# A minibinder interface with bacterial phospholipase D

The target was a bacterial phospholipase D, or possibly one domain of it, from a family of enzymes that cleave phosphodiester bonds.

Target sequence: MRDTFSWVLTLADLARDGAPAPKPSPRETPKPAPREAPSAAVHVAFSPGEDCLDAIRDEFARARRKVDVCVFTITDDRIRAAMLDARRRGVEIRVISDNDKAMDEGSDIEPLRRAGIEVRVDQTEAHMHHKFALYDDARLLSGSYNWTRSAANYNQENLIVTSDRAIVERFGSEFERLWSDFSRR

The binder was a helical protein of 64 residues.

Starting sequence: MTRAERYIKQFERDYPEYVKAFEKAGIKVTPEVKEKIKKEMRENAEKYEDADIFILAMIRKLRQ

A model of the two together, with the target as the first chain:
């Protein structure tokens, strides 16, 4: 059914039920994919490499109504481009980010605001250290992966995408709590 | 390899992209600025969880 989305394609590439689907950077070890029933798709990606970036880009390309982004920092211009493309298609996008990164002019936050993306920042002294996004209230993307080029090129990170209703609803509630608590910036 | 050494290698390998980030913020990366960035990496890399986050903090610092 969802045959054009990169996370579906990556999950198929990671389906190690009898076929290896490695996407290693140097010294990577392959991990087993879910092997028993293909009825529920959970996309798993690792870095270094492009698999996490591609999952993020594919979810933005797939989004039709709204995306709620709650990430520590965004510096990867390829992700910014995917966000801006979704916004141009009429997708509503909200961003929560850490306040230390939102004050930096080198961050990608200000161009997002100019494109009409509503951004709120953590004004507390504790870090808002989440790295998740909710697509169309239907899919959660989450993991250790900061939305940075270093996360793609050098760091050892993980990322999952899931449509599990209970998980999506819990993260949706947490996004709304944080959105309500943070001032606009 | 230490975090500082890793960040310095990343900075050198991807130098043109990092220079674009500084120039976008109005900072010309002279050799003196480059060495200052590397000195800051040696001293402070452990405070940051990746090199891109370090560079953003450095941009803010140099603009002040």

The target site consisted largely of loops, including F72, T73, T75, E105 to S107, H129, N146 and T148, bordered by helical residues such as R149, S150 and Y154. All structures and binding outcomes described here were computed, not measured. Each candidate was compared with the parent sequence, meaning the best design up to that point. Substitutions always refer to the binder.

## The binder loop and helix 3

The first candidate carried E49->Q/R60->L. Binder loop residue E49 had lain against target F72 and H129 and hydrogen-bonded to H129 and N146, while R60 in helix 3 had only grazed target D100. The predicted interface was far less stable, and the parent sequence was kept. No reliable binding mode emerged. Glutamine preserves the shape of glutamate but not its charge, which may have mattered, although the two substitutions could not be separated.

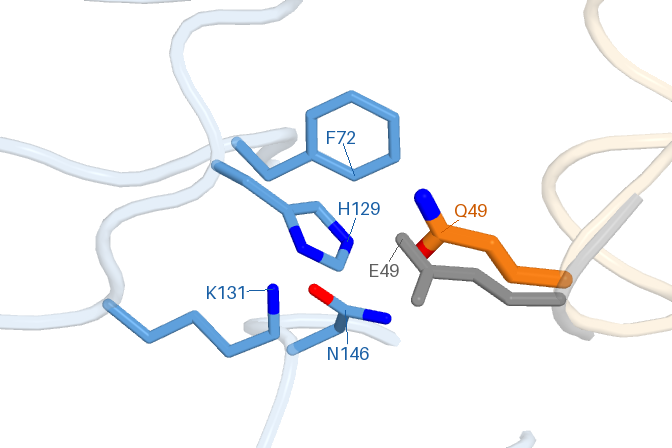
E49->Q near target F72, H129, K131 and N146, overlaid on the parent pose, with the old side chain gray, the new one orange and target residues blue. Dashes in these pictures mark polar contacts in a single prediction; a bond that most other predictions lack is treated as absent in the text.

K34->Y/A51->P altered a helix 2 lysine with no persistent target contact and a helix 3 alanine that brushed target S150. Predicted affinity was lower, and the pair was dropped. The candidate could not be placed on the target with confidence. Proline may have constrained the backbone between binder D50 and D52, both of which hydrogen-bonded to the target.

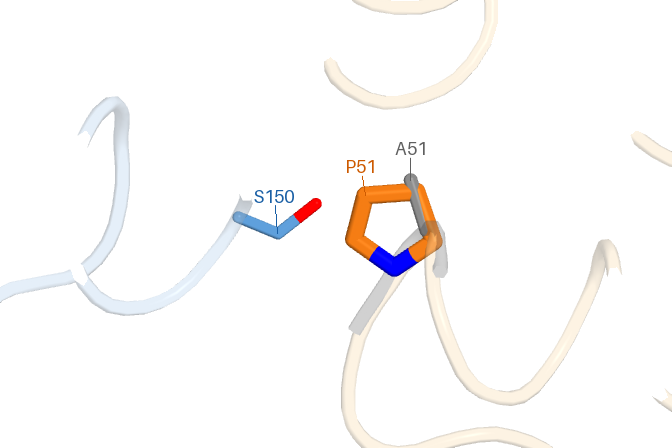
A51->P beside target S150, overlaid on the parent pose.

D52->Q was examined alone. This helix 3 aspartate had hydrogen-bonded to target T75 and S150 and to the backbone of R149 and S150, while resting against T148 and R149. The substitution seemed highly unfavorable to predicted binding and was rejected. No dependable pose remained. A short carboxylate is well suited to accepting bonds from hydroxyls and backbone amides at the start of a target helix, an arrangement that the longer, neutral glutamine probably could not reproduce.

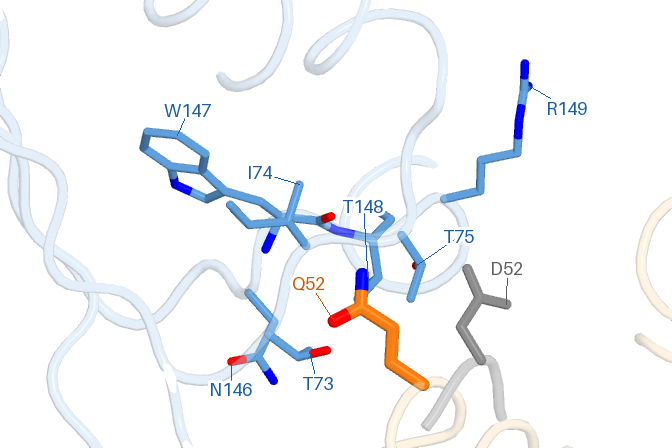
D52->Q among target T73 to T75 and N146 to R149, overlaid on the parent pose.

E49->P/I59->E replaced the glutamate facing target F72, H129 and N146, along with a helix 3 isoleucine at the edge of target G106. The prediction was that binding would be severely compromised, so the parent sequence stood. The binding mode was uncertain. Proline cannot supply the side-chain hydrogen bonds of glutamate, but the added charge at position 59 may also have contributed.

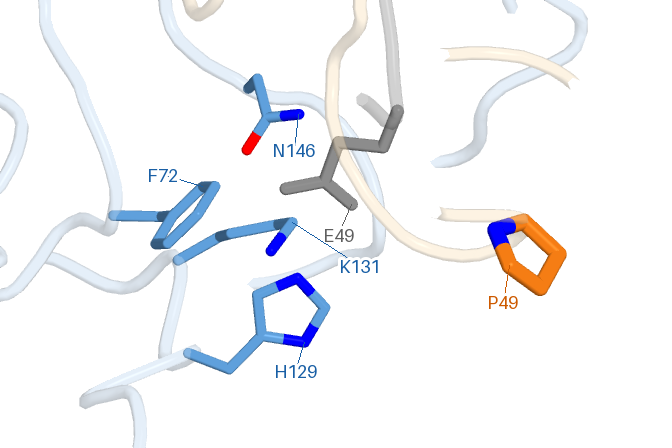
E49->P near target F72, H129, K131 and N146, overlaid on the parent pose.

E49->I/D50->K changed both loop acids. E49 had bonded to target H129 and N146, and D50 had bonded to target T148 and leaned on S150. The modelled interface was much less stable, and neither substitution was retained. No trustworthy complex was obtained. Exchanging two carboxylates for a hydrocarbon and a positive charge probably left the target's polar groups without suitable partners.

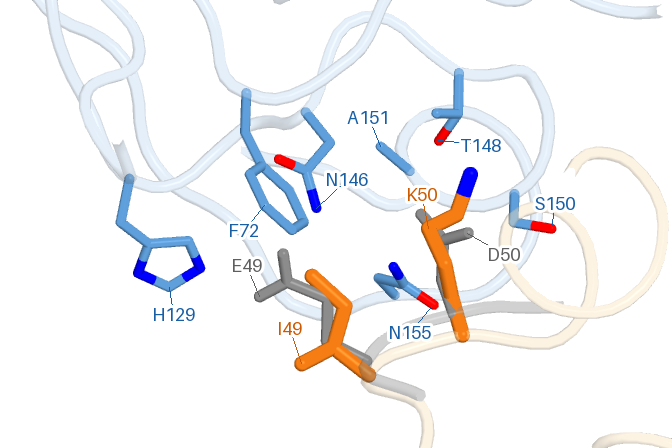
E49->I/D50->K near target F72, H129, N146, T148 and S150, overlaid on the parent pose.

A51->L enlarged the alanine that had brushed target S150. Predicted affinity rose, and this candidate became the parent sequence. The leucine itself still only skimmed S150, but binder E49 gained a salt bridge to target K131, and binder D50 gained hydrogen bonds to target N146 and S150. Nonpolar contact was lost between D50 and S150 and between binder D14 and target Y154. Leucine may have acted indirectly, by settling the neighboring acidic loop.

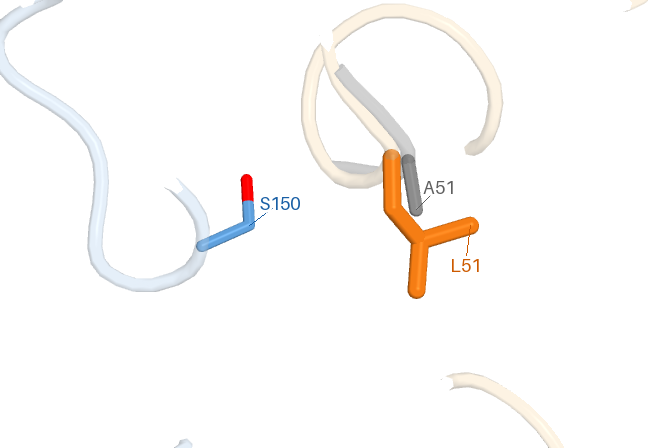
A51->L beside target S150, with the previous binder overlaid on the new pose.

## Helix 1 and the edges of the site

R13->N/Y15->L lay in helix 1, where R13 had rested on target Y154 and Y15 had made no lasting target contact. The pair appeared favorable to predicted binding and was carried forward. N13 hydrogen-bonded to Y154, L15 did not engage the target, and the binder shifted its pose. The new bond may have helped, but so may altered packing within the binder around position 15.

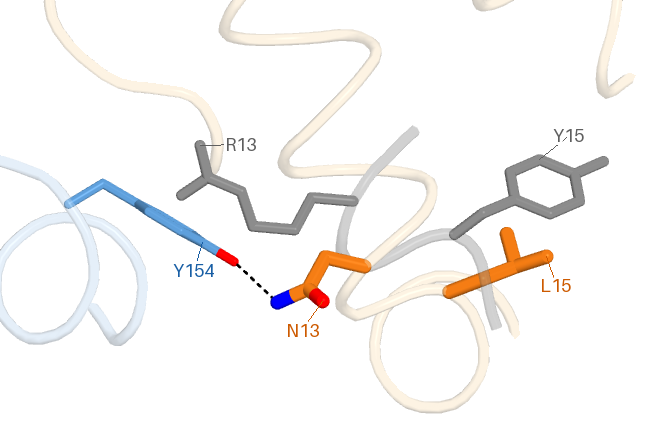
R13->N/Y15->L shown with target Y154.

A4->G/A21->M replaced two helix 1 alanines, neither in steady contact with the target. Binding was predicted to be greatly improved, and both substitutions entered the parent sequence. G4 made no steady contact, whereas M21 settled against target T75. Binder K24 gained a salt bridge to target D77, despite lying near the similarly charged target R80, and binder A25 came to rest against target E105. The long, flexible methionine plausibly filled space that alanine could not reach, although its effect was not isolated.

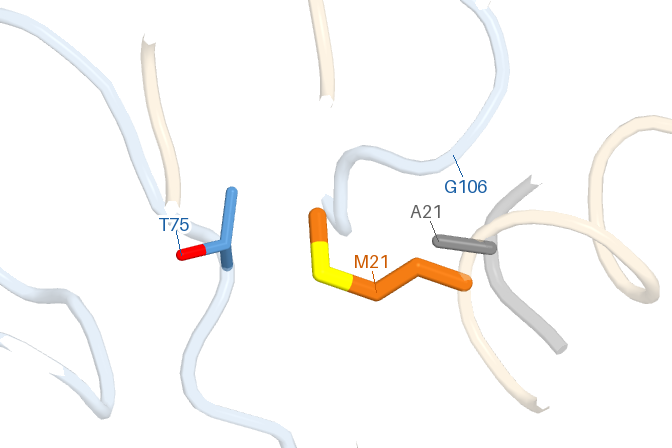
A21->M near target T75 and G106.

A25->G removed the helix 1 methyl group that lay against target E105. The predicted interface was about as stable as before, so alanine stayed. Glycine made only glancing contact with target E105 and G106, suggesting that the methyl contributed little.

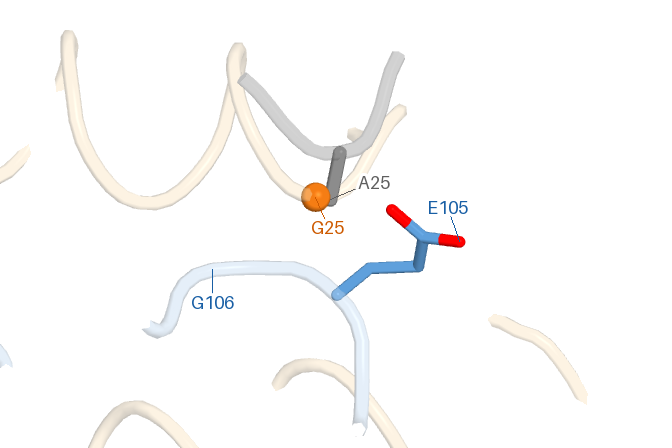
A25->G beside target E105 and G106.

R63->K exchanged the basic residue at the end of helix 3, which also lay against target E105. Computed affinity was essentially unchanged, and arginine was kept. Lysine preserved the contact and added a salt bridge to E105. Such an ion pair at the rim may gain little over interacting with water.

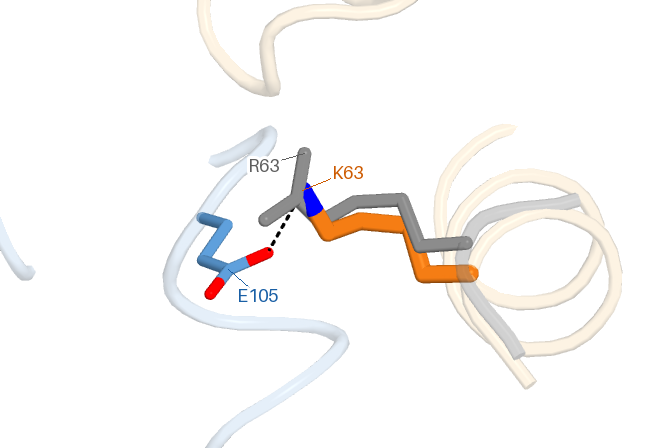
R63->K beside target E105.

## The acidic segment and helices 1 and 2

E49->M/D52->S removed the glutamate engaging target F72, H129, K131 and N146 and the aspartate bonded to target T75, R149 and S150. The pair seemed strongly unfavorable to predicted binding and was discarded. The pose moved, M49 merely grazed target N155, and binder D50 lost its packing against target T148. S52 still touched T148 and bonded to S150, but lacked the bonds to T75 and the target backbone. A hydroxyl and a thioether apparently could not replace two carboxylates.

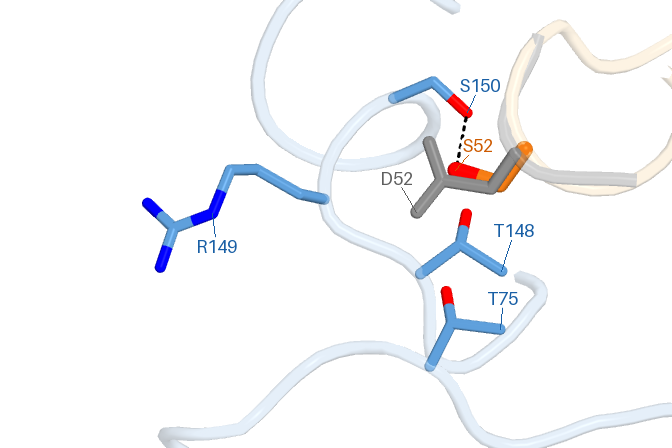
D52->S among target T75, T148, R149 and S150.

Q10->M replaced a helix 1 glutamine lying on target Y154. Binding was expected to be largely untouched, and the parent sequence remained. Methionine made the same contact, suggesting that a side chain of this length sufficed with or without an amide.

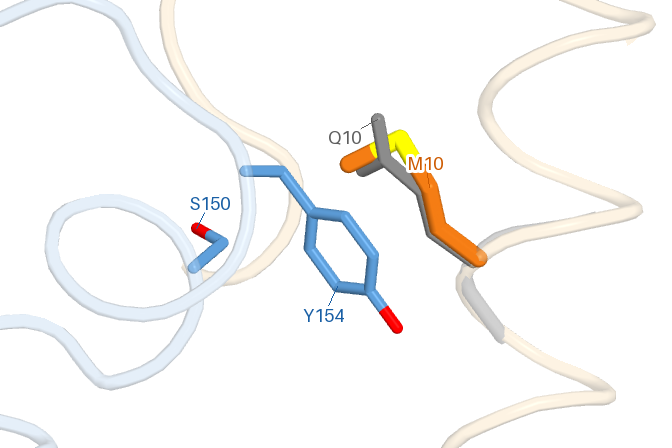
Q10->M near target S150 and Y154.

Q10->Y/D52->F introduced aromatic rings at the glutamine touching target Y154 and the aspartate bonded to target T75, R149 and S150. The predicted interface was far less stable, and the candidate was set aside. No credible pose was found. Phenylalanine is bulky and lacks a polar group, so, given the result for D52->Q, it was the likelier cause.

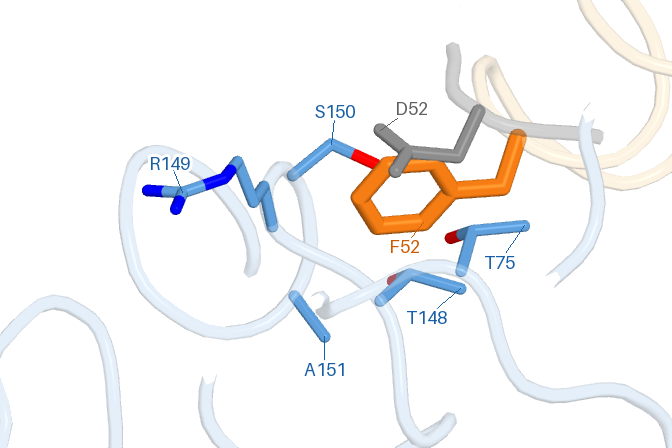
D52->F among target T75 and T148 to A151, overlaid on the parent pose.

N13->Q/Y18->R lengthened the helix 1 amide bonded to target Y154 and replaced a tyrosine that grazed target S150. Predicted affinity fell, and the pair was not adopted. Q13 kept the bond to Y154, R18 bonded to S150, and binder D50 gained packing against S150. However, binder E49 lost its salt bridge to target K131, D50 its packing on target T148, and binder D14 its bond to target N153. These indirect losses may have outweighed the gains.

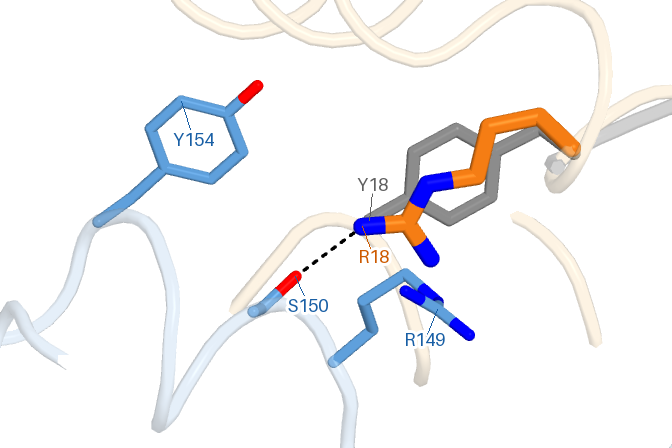
Y18->R near target R149, S150 and Y154.

K34->Y was examined alone, at the helix 2 position with no persistent target contact. It seemed inconsequential for predicted binding and was not retained, although the tyrosine reached target W7 and L11. This pointed to proline as the cause of the earlier K34->Y/A51->P result, with the caveat that the parent sequences differed.

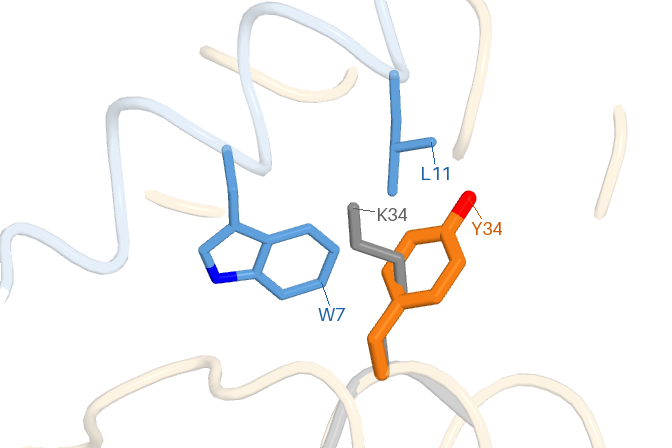
K34->Y near target W7 and L11, with the previous binder overlaid on the new pose.

## The whole interface

The best design carried A4->G/R13->N/Y15->L/A21->M/A51->L. It was predicted to bind far better than the starting sequence, with a confidently modelled interface.

Final sequence: MTRGERYIKQFENDLPEYVKMFEKAGIKVTPEVKEKIKKEMRENAEKYEDLDIFILAMIRKLRQ

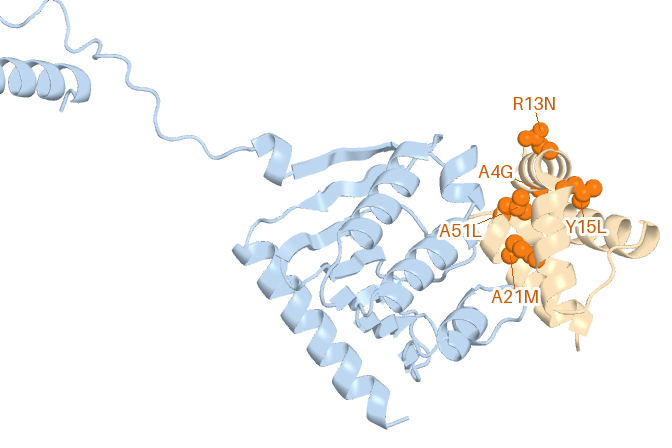
The final complex, with the target pale blue, the binder pale orange and side chains differing from the start as orange spheres.

The predictions favored an acidic core on the binder: D52 against target T75 and the R149 and S150 backbone, E49 toward target H129, K131 and N146, and D50 toward target N146, T148 and S150. The evidence was most direct for D52, since the other two were changed only in pairs. Leucine was preferred at binder position 51, and binder I53 and L56 provided nonpolar cover for target F72, T73 and T75, although those two were never varied.

In helix 1, the favored designs placed methionine at position 21 against target T75 and a small amide at position 13 toward target Y154, each introduced with a partner substitution. Binder positions 10, 25, 34 and 63 tolerated the alternatives tried. The predictions argued against removing the core carboxylates, probably against proline at position 51, and against adding contacts at the expense of those made by the acidic loop.